Target, a DUF6841 domain-containing protein from Halobacteria: MDTERAVRKFVHDYGETFSDGDPEAVAANFHEPALLVAESVRTLETRDAVEDIFAAILDSLAERGYAYSEAEAVDVEVVADDRARGRVRWVRYTADDEVLERLVTTHVFRRTGDGWKMVVLLPHD

Starting binder, a nanobody numbered sequentially along its chain: EVQLVESGGGVVQPGGSLRLSCAASGFLSPTDDVYWYRQAAGIERELIAAIRFLGPIKYVDSVKGRFTISRDNSENTMYLQMNSLRAEDTGLYYCATGKYGGSAEDPDYWGQGTLVTVSS

Here is the predicted structure of the unmutated complex.
Amino acid sequence: MDTERAVRKFVHDYGETFSDGDPEAVAANFHEPALLVAESVRTLETRDAVEDIFAAILDSLAERGYAYSEAEAVDVEVVADDRARGRVRWVRYTADDEVLERLVTTHVFRRTGDGWKMVVLLPHD
Amino acid sequence: EVQLVESGGGVVQPGGSLRLSCAASGFLSPTDDVYWYRQAAGIERELIAAIRFLGPIKYVDSVKGRFTISRDNSENTMYLQMNSLRAEDTGLYYCATGKYGGSAEDPDYWGQGTLVTVSS
Repeated sequence: MDTERAVRKFVHDYGETFSDGDPEAVAANFHEPALLVAESVRTLETRDAVEDIFAAILDSLAERGYAYSEAEAVDVEVVADDRARGRVRWVRYTADDEVLERLVTTHVFRRTGDGWKMVVLLPHD
Repeated sequence: EVQLVESGGGVVQPGGSLRLSCAASGFLSPTDDVYWYRQAAGIERELIAAIRFLGPIKYVDSVKGRFTISRDNSENTMYLQMNSLRAEDTGLYYCATGKYGGSAEDPDYWGQGTLVTVSS
């Protein structure tokens, strides 16, 4: 599988994992350390730190009727055999297939001995 | 349970500046959305600034360019820097927080407010 295909698969698999609603499983997709780049820059040193963030996100989404996500568009740029960047347009749905919200994220991906990981998560406005 | 306490209100001349602080007691998740509202006498409370986790910082048009919302997660504190103050900015200022992606109209926690008076 070429690098671009591997990264696209990783993105879709991450979306499926997020949809399952298990924060520990979501956090396993992140590099140690990782950066969350939004209104401020946060270094997430461990997967436990990532897990805590996503536990709060998933809990709030569940209260709002969240059921699953789809990657509506995935743009990948391979930089090296073990590094890529991507831009993903996500749609979050309720169990009745109604759109709950849309978001766009930019990522930096790195392949490690444990597979592909997200090093940077940058949500768009 | 989170308790929010605003401070920094007071009397200031037009064109002046104030910095409001909102200290949270208890756990305030970095994923919580944070808001500032104001209420002038006889008027409904108005959302004026918001930081949404993973979302944009937004301001109502009447304060854009003059007010800056910020938060300091290490201090468990939110701020509103108010510059170029005008008489119409007079009112009671509230901070509020809500869970990620929730409605600004129904925050989970509210402060008691701090009074800002802009007069000569």

The site combines a helical stretch of the target, running from hydrophobic I53, A56 and I57 through S60 and L61 to charged E63 and R64, with nearby strands and loops that include L36, E39, R92 and P123. All structures and binding outcomes here are computed predictions, not measurements.

At the start, the binder's CDR1 rests P30 on target R42, and T31 on target I53 and A56. CDR2 sets F53 and L54 against a hydrophobic patch around target L36, while CDR3 reaches the helix with K99 and Y100. Each round is compared with the parent sequence, the best design so far.

Round 1 combines P30I and T31I in CDR1 with Y100F in CDR3, and comes out behind in the prediction. Both CDR1 contact residues grow bulkier, and phenylalanine lacks the hydroxyl with which Y100 can hydrogen-bond to target R92. The variant has no reliable pose, and the three effects cannot be separated.

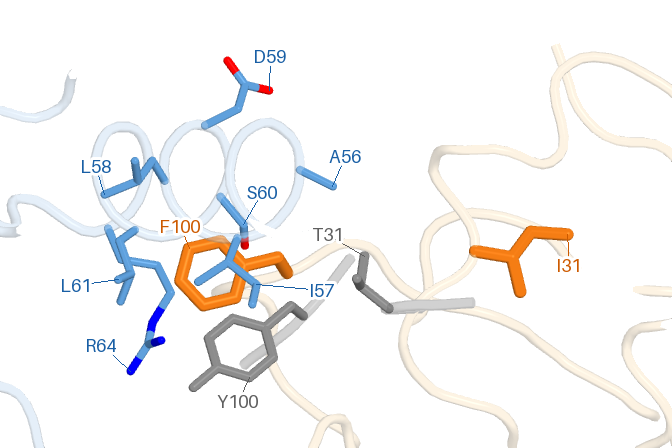
Y100F and T31I are laid onto the parent's pose near target A56, I57 and S60, with old side chains gray, new ones orange and target residues blue. Each close-up shows one of several predicted models, with close polar atoms joined by dashes; the description keeps to bonds found in a majority of the models.

Round 2 tries Y100M alone, and the predicted effect is negative. The tyrosine lies against target I57 and S60 and hydrogen-bonds to R92. Methionine offers neither ring nor hydroxyl, which may matter in this sequence context, though its own contacts are uncertain.

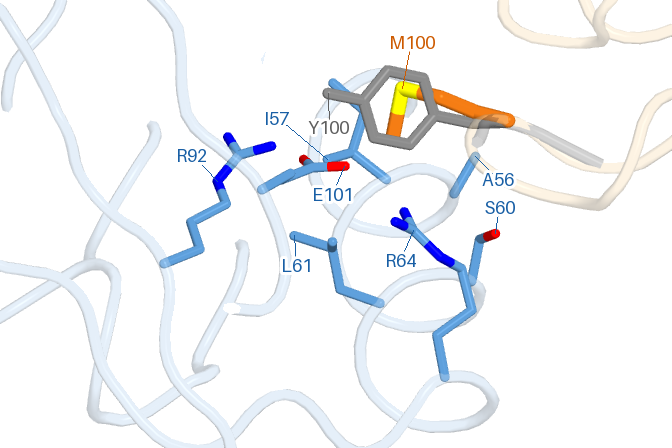
Y100M is overlaid on the parent's pose beside target I57, S60 and R92.

In round 3, T31M in CDR1 is predicted to be deleterious. Threonine fits against target I53 and A56, where a long methionine may lack room. No dependable placement emerges to confirm this.

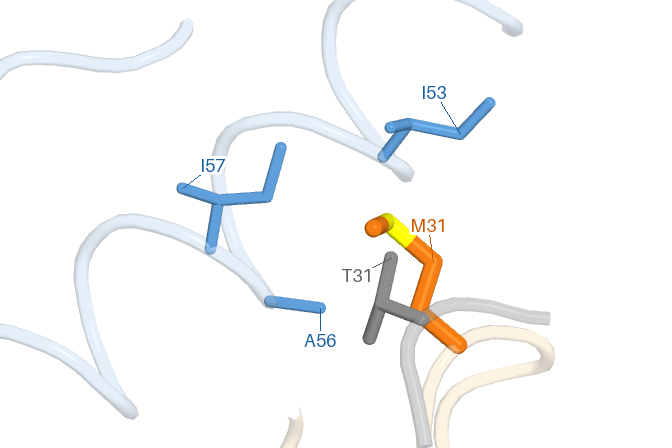
T31M is shown with target I53, A56 and I57.

Round 4 makes G55D in CDR2, and the variant is predicted to bind worse. The glycine only grazes target D125. Aspartate's position is unresolved, but it could repel that acidic residue or strain the binder's loop.

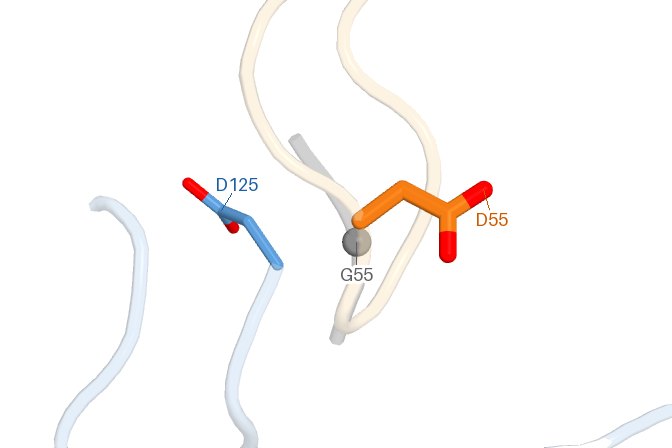
G55D is laid onto the parent's pose next to target D125.

Round 5 changes all three loops with T31L, F53Y and G101Y, and falls behind in the prediction. In the parent sequence, T31 meets the helix, F53 nestles among target L36, I53 and I57, and G101 brushes target R64. Added bulk or a hydroxyl in a greasy patch could be responsible, but the variant cannot be placed with confidence.

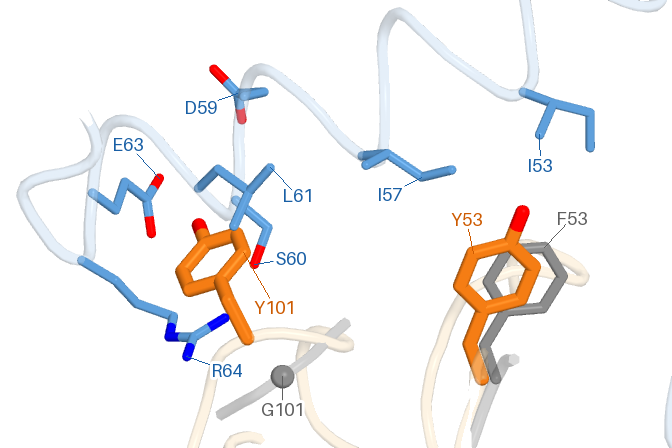
G101Y and F53Y are overlaid on the parent's pose with target I53, I57 and R64.

Round 6 brings P30Q, L54G and K99Q, with a negative predicted effect. They replace the proline on target R42, remove the leucine covering target L36 and P123, and neutralize the lysine that forms a salt bridge with target E63. Any of these could matter, and the new contacts are unclear.

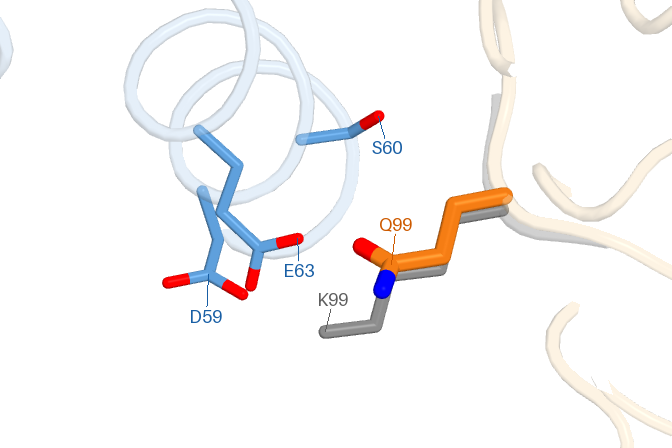
K99Q is set on the parent's pose near target D59, S60 and E63.

Round 7 makes L54V in CDR2, and the design is predicted to bind far better. Leucine contacts target L36 and P123, whereas valine lies along P123, H124 and D125. Elsewhere, binder F53 gains target P123 and binder Y100 gains a hydrogen bond to target E101, while some contacts disappear, including that of F53 with target I53. The shorter side chain may let the loops settle more comfortably. L54V joins the parent sequence.

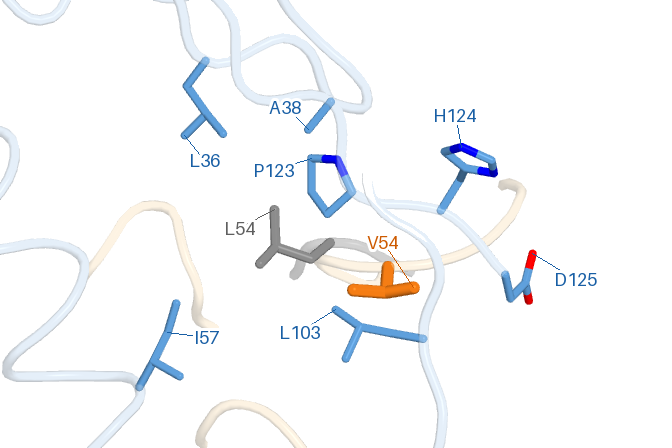
L54V is shown with target L36, P123, H124 and D125.

Round 8 combines V54L with Y100N and G101R in CDR3, and comes out far behind in the prediction. It reverses the previous gain and removes a tyrosine that touches target I57 and L61 and hydrogen-bonds to R92 and E101. It also puts a positive charge near target R64. All are plausible costs, with no trustworthy pose to distinguish them.

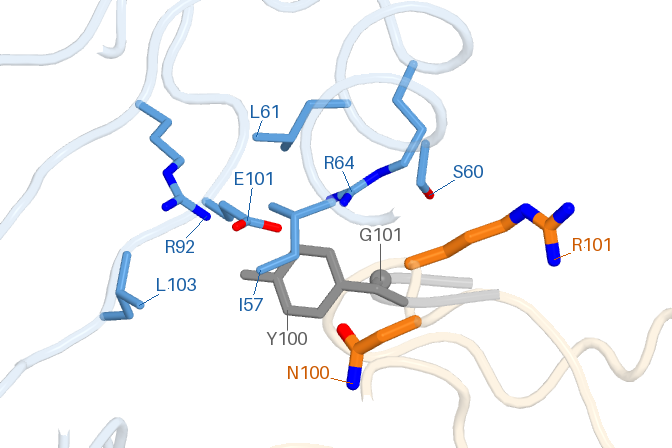
Y100N and G101R are laid onto the parent's pose near target R64, R92 and E101.

In round 9, F53L and I57K in CDR2 plus G101Y in CDR3 are predicted to be strongly deleterious. Beforehand, binder F53 contacts target L36, I57 and P123, the binder's own I57 leans on target E39, and G101 skims target R64. The new arrangement is uncertain, so no single substitution takes the blame.

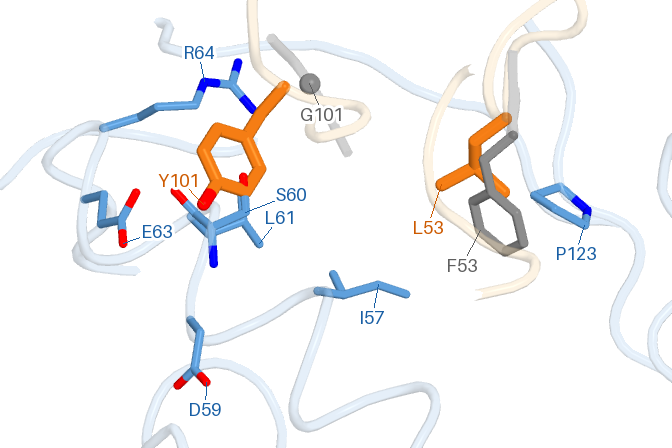
F53L and G101Y are overlaid on the parent's pose with target I57, R64 and P123.

Round 10 tries S29N in CDR1, which is predicted to bind worse. Serine grazes target A56, and asparagine makes only glancing contact with D52, I53 and A56. Binder V54 picks up target L103, while binder I57 loses target E39. These shifts do not clearly explain the result.

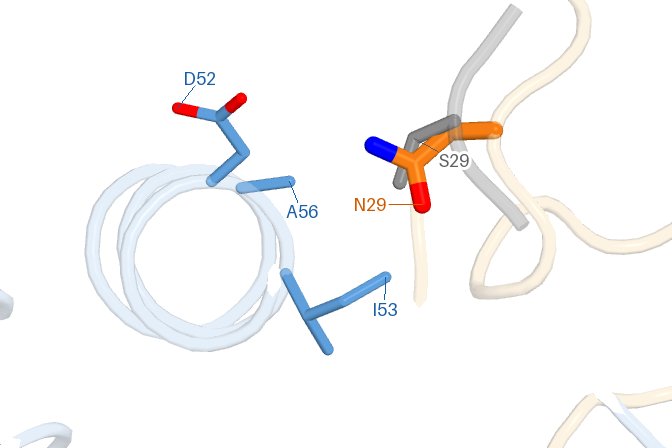
S29N is shown beside target D52, I53 and A56.

Round 11 makes K99I in CDR3, and the predicted effect is strongly negative. Isoleucine cannot reproduce the lysine's salt bridge with target E63, and the variant finds no convincing pose. This charged end of the helix seems to favor a charged partner.

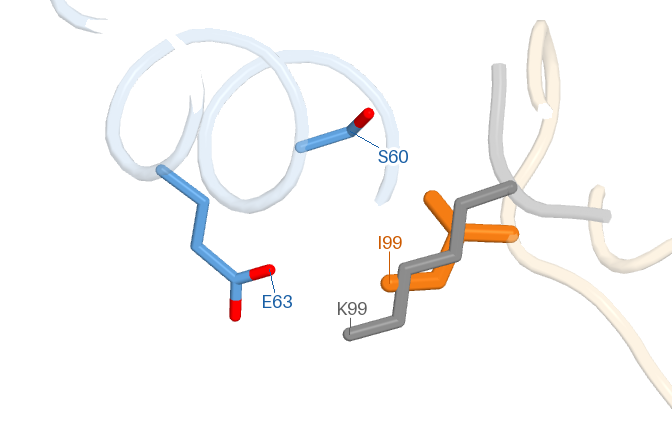
K99I is shown with target S60 and E63.

With G101S in CDR3, round 12 lands far behind in the prediction. Glycine scarcely meets target R64 and serine's placement is unresolved, so contacts explain little. The loop may need a backbone shape or a close approach that glycine permits.

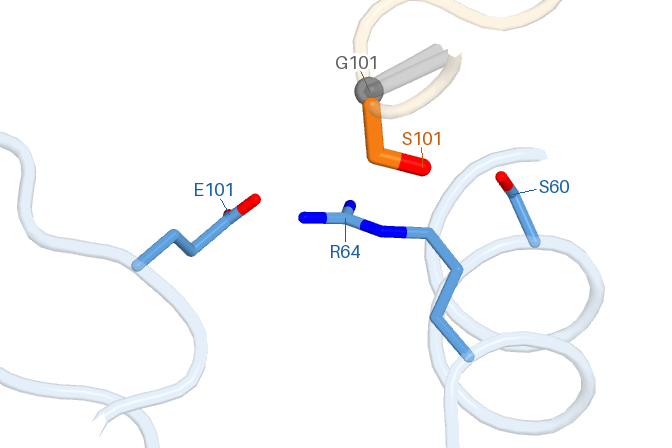
G101S is set on the parent's pose near target S60, R64 and E101.

Round 13 combines S29N and T31V in CDR1 with Y100M in CDR3, and comes out ahead in the prediction. Where serine only grazed target A56, N29 rests on it and hydrogen-bonds to its backbone. V31 covers target I53, A56 and I57, a nonpolar surface suited to valine, where threonine reached just I57. M100 gives up the hydrogen bonds to target R92 and E101 but stays against L61, and its backbone bonds to R64 as well as S60.

Nearby, binder D32 gains a hydrogen bond to target S60, and binder P30 moves from target R42 and I53 to A56. Binder F53 leaves target L36 and forms a backbone hydrogen bond with E39. S29N and Y100M each fell behind alone, the latter before L54V, so context appears to matter, but T31V is never isolated and cannot take the credit. All three carry forward.

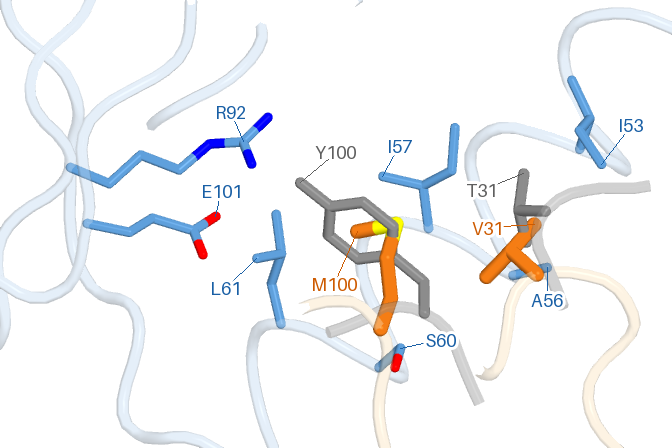
Y100M and T31V are shown with target I53, A56, I57, S60 and L61.

Round 14 makes P56G in CDR2, which is predicted to be beneficial. The proline has no consistent target contact in the parent sequence, and glycine merely brushes target E39. Direct contacts do not account for the gain, though a more flexible loop might. P56G is kept.

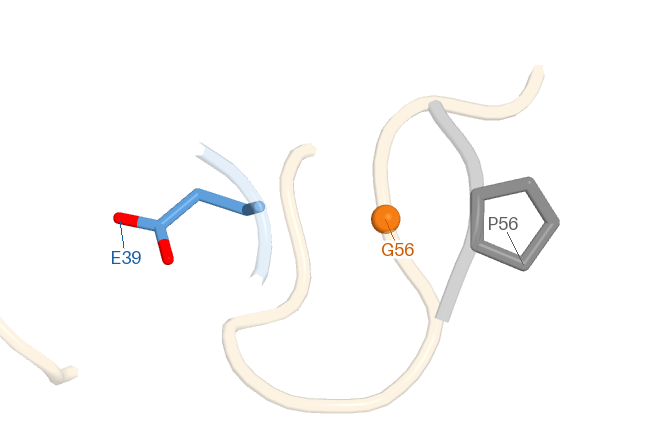
P56G is shown near target E39.

In round 15, N29L in CDR1 is predicted to bind far worse. Leucine resembles asparagine in size, but its side chain cannot hydrogen-bond to the backbone of target A56. Losing that bond is a likely cause, although the variant has no reliable placement.

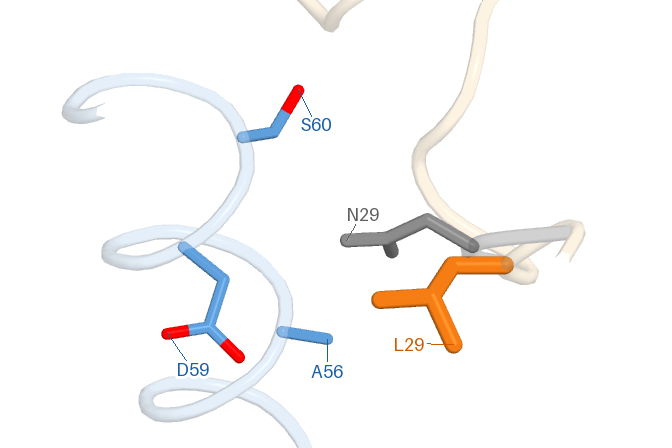
N29L is laid onto the parent's pose beside target A56, D59 and S60.

Round 16 tries V54F in CDR2, and the predicted effect is strongly negative. Valine lies on target P123 and H124, while phenylalanine contacts target I57, L103 and P123. Its neighbor F53 shifts from target A38 to R42 and I53. The large ring seems to displace the loop, consistent with valine also outperforming leucine here.

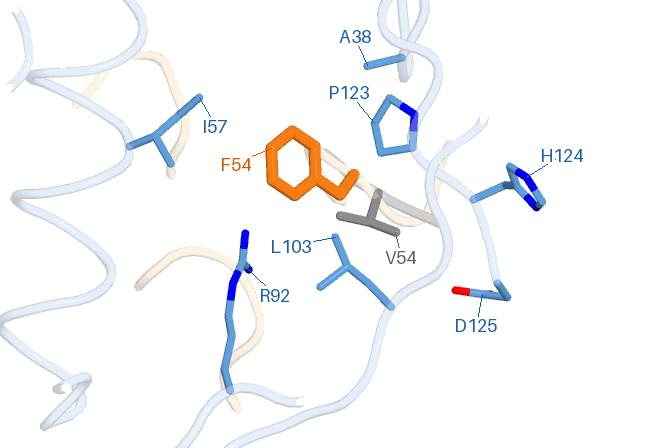
V54F is shown with target I57, L103, P123 and H124.

The best design is the one from round 14, carrying S29N, T31V, L54V, P56G and Y100M. It is predicted to bind far better than the start, with a confidently modelled interface.

Its sequence: EVQLVESGGGVVQPGGSLRLSCAASGFLNPVDDVYWYRQAAGIERELIAAIRFVGGIKYVDSVKGRFTISRDNSENTMYLQMNSLRAEDTGLYYCATGKMGGSAEDPDYWGQGTLVTVSS

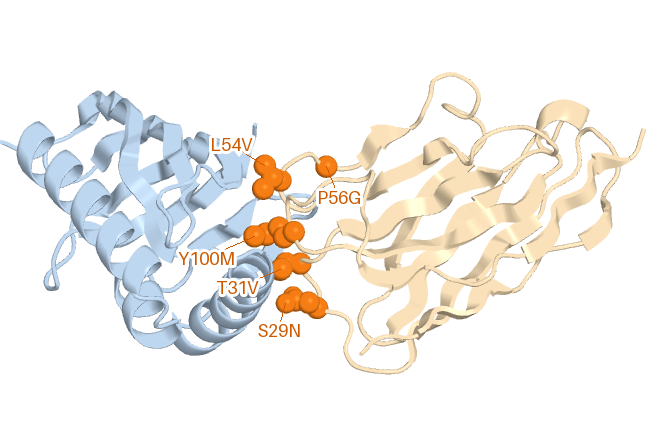
The final complex has the target in pale blue and the binder in pale orange, with side chains that differ from the start as orange spheres.

Against this target, the predictions favor compact hydrophobic contacts supported by hydrogen bonds. The clearest preference is for valine at binder position 54, against target P123 and H124. Beside it, F53 spans target A38, E39 and I57, and glycine is preferred to proline at binder position 56. Along the target helix, the favored combination is a hydrogen-bonding N29, a small nonpolar V31 and a flexible hydrophobic M100, best treated as a set, with D32 bonding to target S60. Binder K99 and G101 meet the charged end at target E63 and R64.

The predictions argue against larger side chains at binder position 54, methionine at 31, aspartate at 55, a hydrophobic replacement for N29 or K99, and even a small side chain at 101.